The target is a bacterial YdhG-like domain-containing protein.

Target sequence: MNYQPSRNDIVNEYIDNLSADIAPLFIEVRACILDAAPDLNESIKWKDCLVYCTSKNHIQTVVGKGKISLIFFDGVALQDEHGLLEGDGKKARTMRIKSPDFNREALQDYVQQAVHK

Starting nanobody, numbered sequentially along the chain: QVQLQESGGGLVQAGGSLRLSCTTSGFTYNYHPMSWFRQAPGEEREFVGEIGPFSGKTRYADSVKGRFTISRDNAKNTFYLQMNSLKTEDTAVYYCARAKYYGGFYDGPEDYDPWGQGTQVTVSS

Backbone model:
Amino acid sequence: MNYQPSRNDIVNEYIDNLSADIAPLFIEVRACILDAAPDLNESIKWKDCLVYCTSKNHIQTVVGKGKISLIFFDGVALQDEHGLLEGDGKKARTMRIKSPDFNREALQDYVQQAVHK
Amino acid sequence: QVQLQESGGGLVQAGGSLRLSCTTSGFTYNYHPMSWFRQAPGEEREFVGEIGPFSGKTRYADSVKGRFTISRDNAKNTFYLQMNSLKTEDTAVYYCARAKYYGGFYDGPEDYDPWGQGTQVTVSS
Repeated sequence: MNYQPSRNDIVNEYIDNLSADIAPLFIEVRACILDAAPDLNESIKWKDCLVYCTSKNHIQTVVGKGKISLIFFDGVALQDEHGLLEGDGKKARTMRIKSPDFNREALQDYVQQAVHK
Repeated sequence: QVQLQESGGGLVQAGGSLRLSCTTSGFTYNYHPMSWFRQAPGEEREFVGEIGPFSGKTRYADSVKGRFTISRDNAKNTFYLQMNSLKTEDTAVYYCARAKYYGGFYDGPEDYDPWGQGTQVTVSS
């Protein structure tokens, strides 16, 4: 798992300021995403959201009370063999993560699809 | 369980330098802020400084600012307190500690668990 600090110091400060009830889950989700796609850049956008991107935005992290929503901006293009993508919007689909026991295989599969088209 | 062990204490003349080490075990990575505290005889534990786990940003008590520097080496699971320009009032048992909470900065001893056993620093005139 990739637990290394971000190359973007703004992201490192954001992570250090997360509340105690979400930081462990956030860090595990981040590690899983970066392990699947280590070339992703990290930035803080839309007030207070970690976004994973290349030349375009791929995944937005939304922190809720005790949970994390991962918004795949082109989620309609993903093959959802795992059944964990939600939403009926034009493009975006959401994977909701509520505990450390989240499906890591599914997340890595979605991430790899997203960054490779 | 995370365990903390300080080393590097000793006797030093005023104006001298020491480097303390705090080795962590139980995990290869630590998400919690890490801090140094000190306690002189008959005194309460006093916050010395803190380092953030991702940002590496530090902050210090006013009494040590400019003289003490905290750093970490993630490959060795160790963080350090470099103490320069030591004064007799720096004499204390020095403790490393891990914050109970993720994120933020904490300067009260009640916000930390676990603690190391401590290492004595004695600064002679």

Every structure and every effect on binding described here is computed, not measured.

What does Gly103→Ser do in the binder's CDR3 loop, where the glycine only grazes the target's Asp16 and Leu18? The variant ranks lower, so the starting design remains the parent sequence, on which the next step builds. No reliable binding pose emerges. This loop may need glycine's small size or flexibility, at least with its present neighbors.

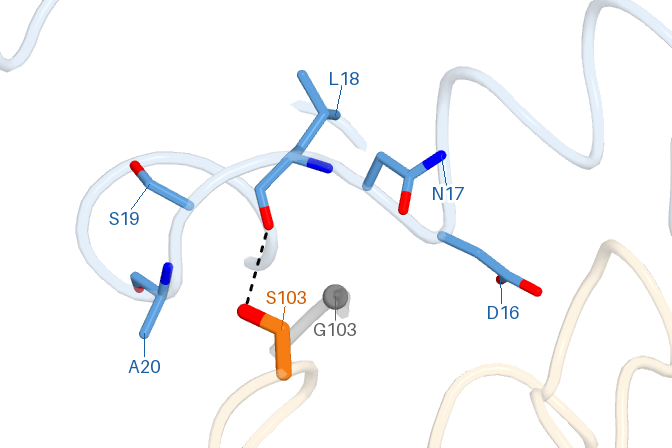
Gly103→Ser beside target residues Asp16 to Ala20, with the old side chain in gray, the new one in orange and the target's residues in blue. Each close-up shows one of several predicted models, with close polar atoms joined by dashes; only those that persist from model to model count as bonds in the text.

How does the binder's CDR2 respond to Pro53→Leu/Ser55→Gly/Lys57→Glu? Pro53 rests on the target's Asp16. Ser55 lies against target Asn12 and Glu13 and hydrogen-bonds to Asp16 through both backbone and side chain, while Lys57 forms a salt bridge with Glu13. The trio ranks lower and is dropped, with no dependable pose to inspect. Losing the serine hydroxyl and facing one glutamate with another are plausible costs, though this step cannot separate them.

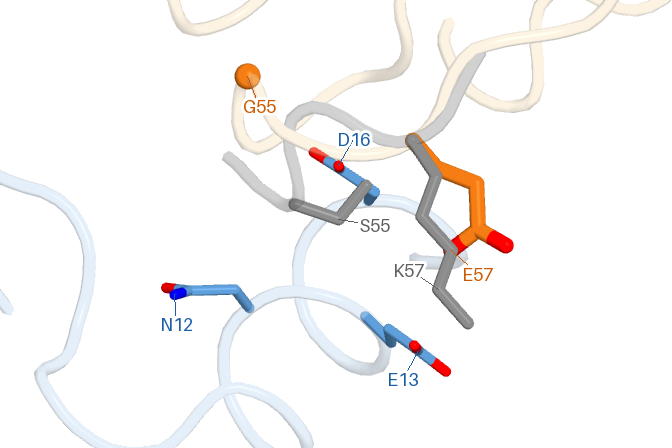
Ser55→Gly/Lys57→Glu laid onto the parent's pose, near target Asn12, Glu13 and Asp16.

What about Gly52→Ala/Tyr102→His? The binder's Gly52 just reaches target Asp16, and its Tyr102 lies against target Ala23 and Pro24. This pair ranks higher, and both changes enter the parent sequence. Ala52 remains at the fringe of Asp16, but His102 settles against target Ile15, Asp16 and Ala23 and hydrogen-bonds to the backbone of the first two. A backbone bond between binder Gly104 and target Asp16 is lost. The smaller ring, with its hydrogen-bonding nitrogens, seems suited to this exposed backbone, although the alanine may contribute too.

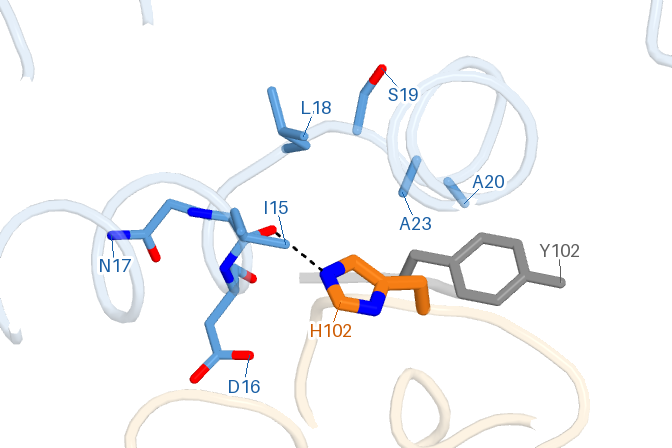
Tyr102→His with target residues including Ile15, Asp16 and Ala23.

Does it matter if Tyr31→Phe removes a hydroxyl from the binder's CDR1, where the tyrosine leans on target Ile27? The ranking is about level, and the parent sequence keeps its tyrosine. Phe31 touches target Tyr3 as well as Ile27, and the hydroxyl appears to add little against these largely nonpolar partners.

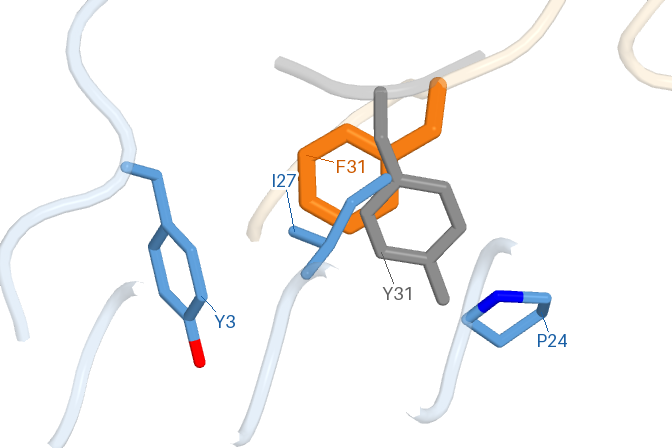
Tyr31→Phe near target Tyr3, Pro24 and Ile27.

What follows from Phe54→His/Ser55→Pro? The binder's Phe54 sits among target Pro5, Asn12, Ile15 and Ile27, and its backbone joins Ser55 in hydrogen-bonding to target Asp16. The result ranks far lower and is set aside, its position on the target uncertain. Histidine is more polar than phenylalanine, and proline has neither a backbone NH nor a hydroxyl to offer the aspartate, so either change could be responsible.

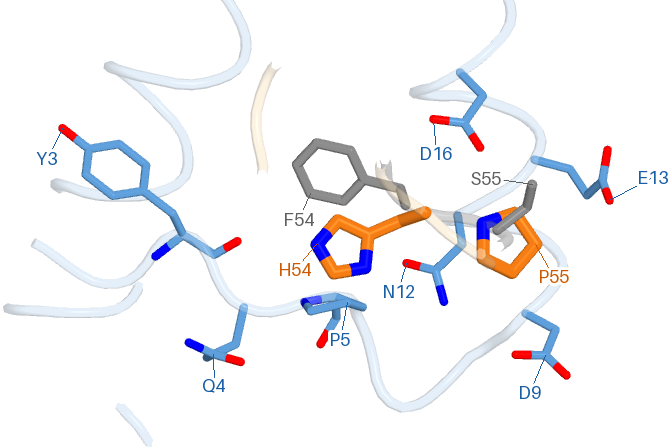
Phe54→His/Ser55→Pro laid onto the parent's pose, with target residues including Pro5, Asn12, Glu13 and Asp16.

Where does Tyr31→Leu/Pro53→Asn/Lys57→Tyr leave the design? In the parent sequence, these residues meet the target's Ile27, Asp16 and Glu13, respectively. It ranks far lower, and none of the changes is kept. No trustworthy pose is available. Tyrosine cannot replace lysine's positive charge and asparagine may loosen the loop, but each change's share is unknown.

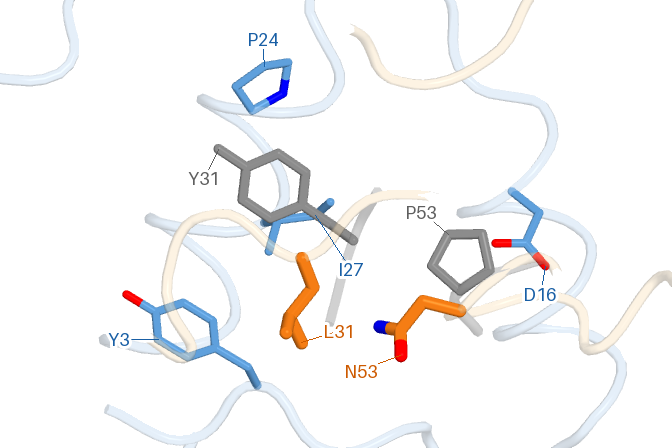
Tyr31→Leu/Pro53→Asn laid onto the parent's pose, near target Tyr3, Asp16, Pro24 and Ile27.

What happens when Phe54→Leu alone replaces the ring lodged among target Pro5, Asn12, Ile15 and Ile27? Leucine ranks lower, so phenylalanine stays. Leu54 keeps the backbone hydrogen bond to target Asp16 and touches Pro5, Asn12, Ile15 and Asp16, but no longer reaches Ile27. Being hydrophobic is apparently not enough, and the side chain probably has to span the whole patch.

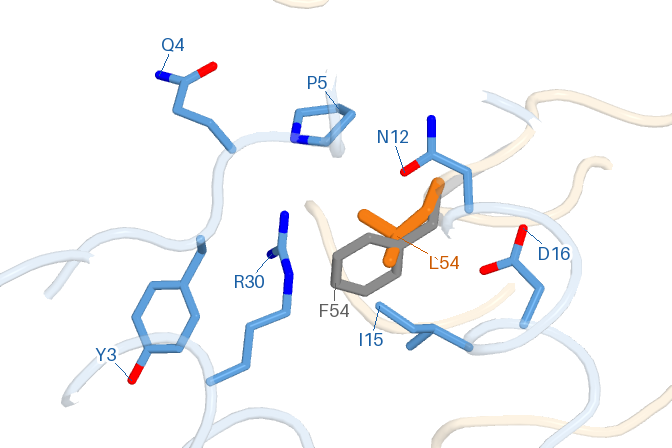
Phe54→Leu with target residues including Pro5, Asn12, Ile15 and Asp16.

And Pro53→Gly, at the binder proline that rests on target Asp16? This ranks lower and is not carried forward. Gly53 hardly meets Asp16, and binder His102 also loses its packing there, although Gly104 regains its backbone bond to that residue. Proline likely supplies both a contact surface and a stiffness that glycine lacks.

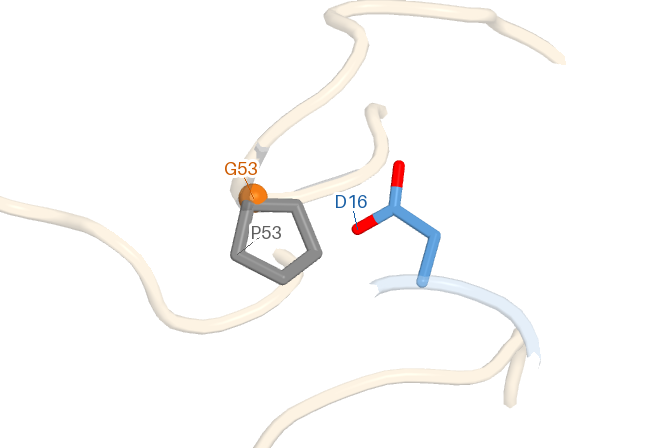
Pro53→Gly beside target Asp16.

How does Phe54→Ile fare in the patch formed by target Pro5, Asn12, Ile15 and Ile27? It ranks far lower, leaving the parent sequence as it is. The prediction settles on no clear pose. Isoleucine has the same atoms as leucine but branches next to the backbone, which may crowd the loop while still failing to match the ring's reach.

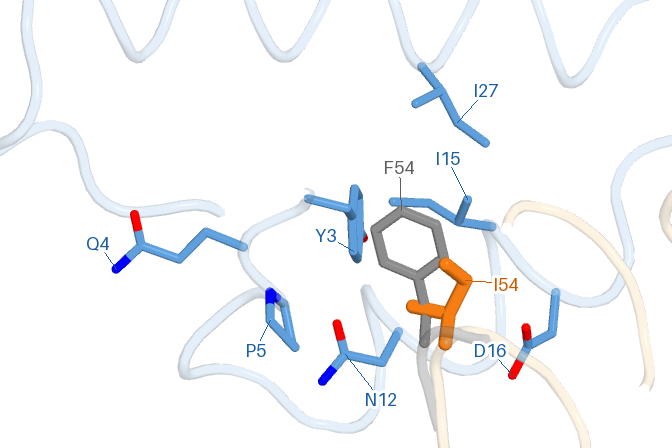
Phe54→Ile with target residues including Pro5, Asn12, Ile15 and Ile27.

What is the effect of His102→Gly, given that the histidine touches target Ile15, Asp16 and Ala23 and bonds to the backbone there? The design ranks lower, and His102 is retained. Gly102 manages only a faint contact with target Ala20. Because this change stands alone, it suggests that the histidine side chain itself contributes to predicted binding.

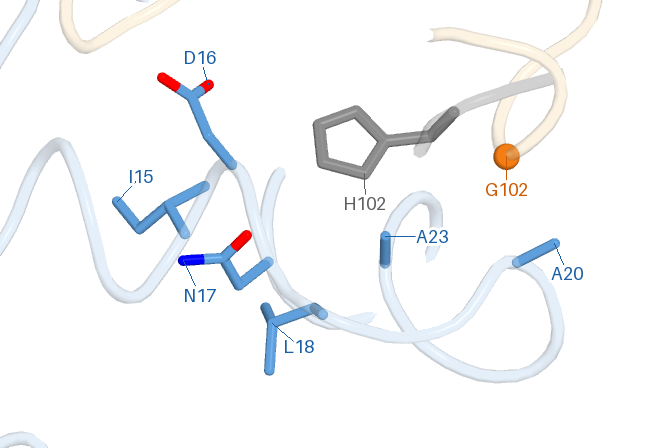
His102→Gly with target residues including Ile15, Asp16, Ala20 and Ala23.

What comes of Thr28→Ile/Ala52→Gln/Phe54→Val? The binder's Thr28 and Ala52 only brush target Tyr3 and Asp16, respectively, while Phe54 covers the patch around target Ile15 and Ile27. The combination ranks far lower and is discarded without yielding a reliable pose. Valine is short and branches as isoleucine does, which fits the earlier results at position 54, but the other two changes may also cost something.

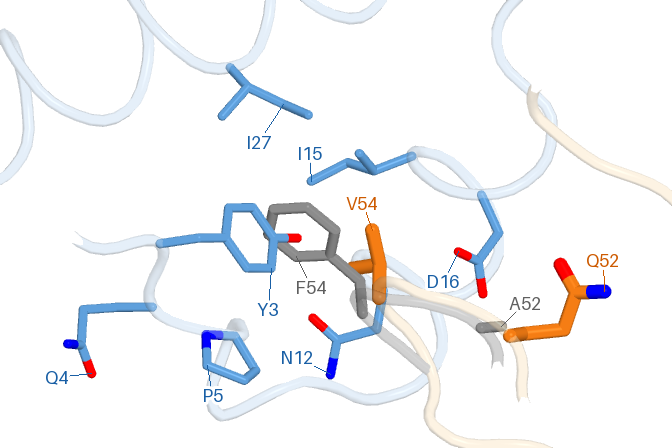
Ala52→Gln/Phe54→Val with target residues including Pro5, Ile15, Asp16 and Ile27.

How about Tyr29→Leu/Asn30→Tyr/Ala52→Gly? Binder Tyr29 lies against target Tyr3, Asn30 has no consistent partner, and Ala52 skims target Asp16. Ranking far lower, this variant is also left behind. Its placement is too uncertain to reveal a cause. Loss of the contact between the two tyrosines is one candidate, alongside the added bulk at position 30 and the return to glycine at 52.

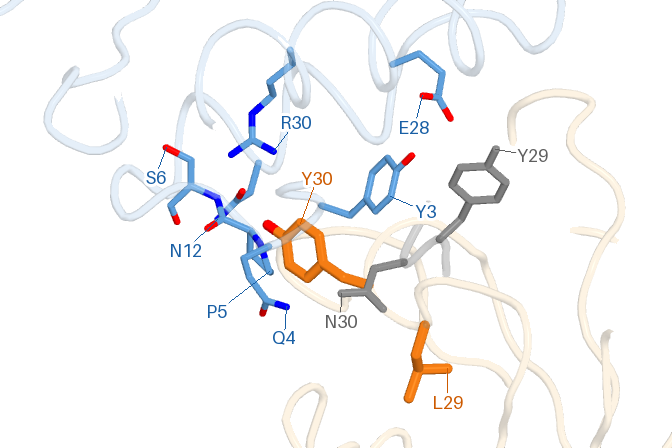
Tyr29→Leu/Asn30→Tyr laid onto the parent's pose, with target residues including Tyr3, Gln4 and Pro5.

What if Tyr31→Thr puts a small side chain where the binder's ring meets target Ile27? Threonine ranks higher and joins the parent sequence. It touches both Tyr3 and Ile27 on the target, while binder His102 gives up its hydrogen bond to target Ile15 and its packing against Asp16. Phenylalanine reaches the same two partners without a gain, so the contacts alone do not explain the result. A compact residue may simply fit more comfortably.

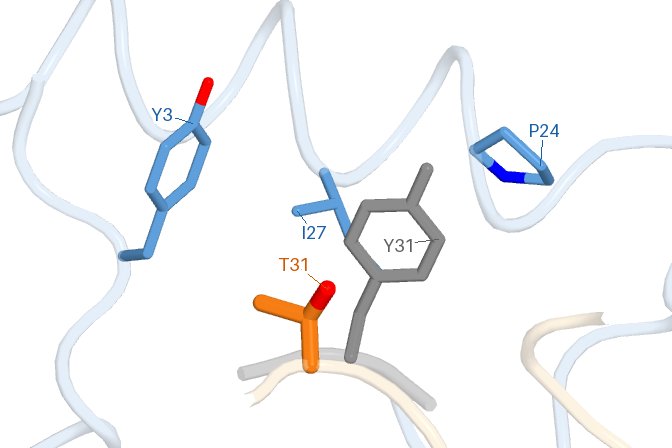
Tyr31→Thr near target Tyr3, Pro24 and Ile27.

How does Thr31→Tyr/His102→Tyr/Gly103→Ser compare? In the parent sequence, Thr31 touches target Tyr3 and Ile27, His102 now lies against target Ala23 and Ile27, and Gly103 grazes target Asp16 and Leu18. The variant ranks far lower and is not kept. Binder Tyr31 contacts target Tyr3 and bonds to its backbone, Tyr102 returns to target Ala23 and Pro24, and Ser103 bonds to the backbone of target Leu18. Neither tyrosine holds on to Ile27, and binder Ala52 loses a contact with target Asp16. Undoing two previously adopted changes may outweigh the new hydrogen bonds, or serine may sit poorly beside Tyr102.

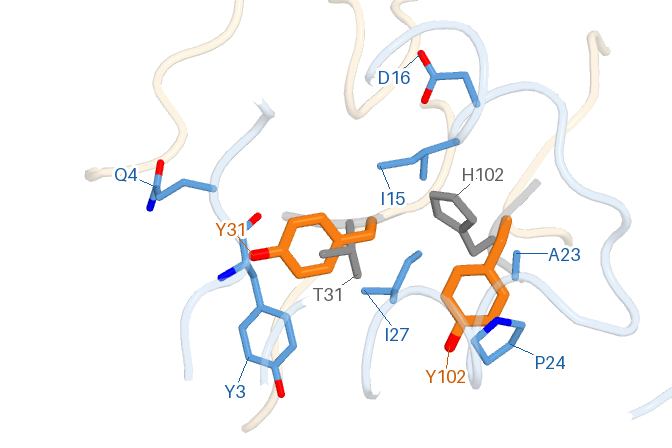
Thr31→Tyr/His102→Tyr with target residues including Tyr3, Ala23, Pro24 and Ile27.

What does Tyr101→Phe/Gly103→Ser/Asp107→Thr do to the binder's CDR3? Neither Tyr101 nor Asp107 has a lasting target contact in the parent sequence, and Gly103 still only grazes target Asp16 and Leu18. This set ranks higher, and all three changes are adopted. Ser103 hydrogen-bonds to the backbone of target Leu18 and Ala20, and His102 recovers its bond to the backbone of target Ile15, though Ala52 loses contact with target Asp16. Phe101 and Thr107 find no steady partners. Serine appears in two lower-ranking variants that have Tyr102, so its value may depend on its surroundings, perhaps on His102. Indirect effects of Phe101 and Thr107 could also account for the gain.

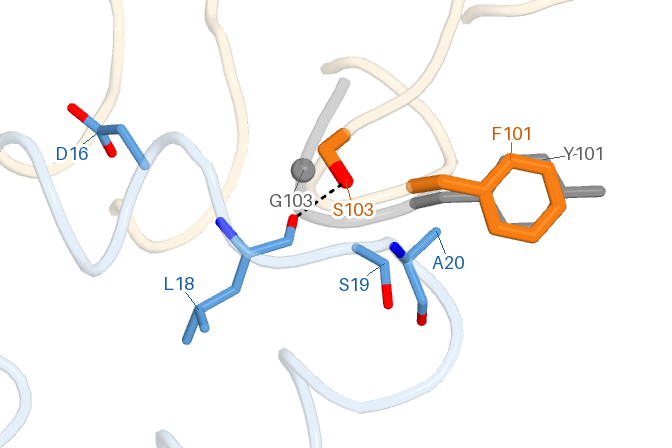
Tyr101→Phe/Gly103→Ser near target Asp16, Leu18, Ser19 and Ala20.

The best design overall therefore carries Tyr31→Thr/Gly52→Ala/Tyr101→Phe/Tyr102→His/Gly103→Ser/Asp107→Thr. It ranks far higher than the starting nanobody, and its interface is predicted with moderate confidence.

Final sequence: QVQLQESGGGLVQAGGSLRLSCTTSGFTYNTHPMSWFRQAPGEEREFVGEIAPFSGKTRYADSVKGRFTISRDNAKNTFYLQMNSLKTEDTAVYYCARAKFHSGFYTGPEDYDPWGQGTQVTVSS

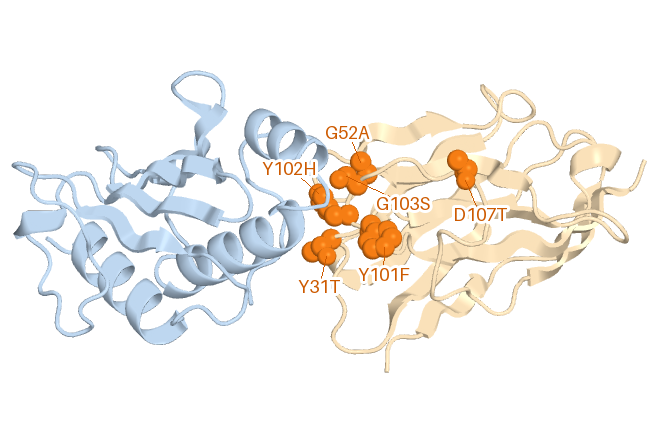
The whole final complex, with the target in pale blue, the binder in pale orange and the side chains that differ from the start as orange spheres.

Against this target, the predictions favor a binder anchored through CDR2. Phe54 spans the target's Pro5, Asn12, Ile15 and Ile27, and a rigid Pro53 rests on target Asp16, with single changes supporting both choices. Ser55 offers hydrogen bonds to target Asp16 and Lys57 a positive charge to target Glu13, although these two are tested only in combinations. In CDR1, a compact Thr31 is preferred to an aromatic ring against target Tyr3 and Ile27, with Tyr29 also meeting Tyr3. In CDR3, the favored design pairs His102 with Ser103, polar side chains that bond to the target's backbone at Ile15, Leu18 and Ala20.

The predictions argue against aliphatic replacements for the binder's Phe54, glycine at position 53 or 102 and, more tentatively, Ser103 beside Tyr102 or combinations that remove the polar partners of target Glu13 and Asp16.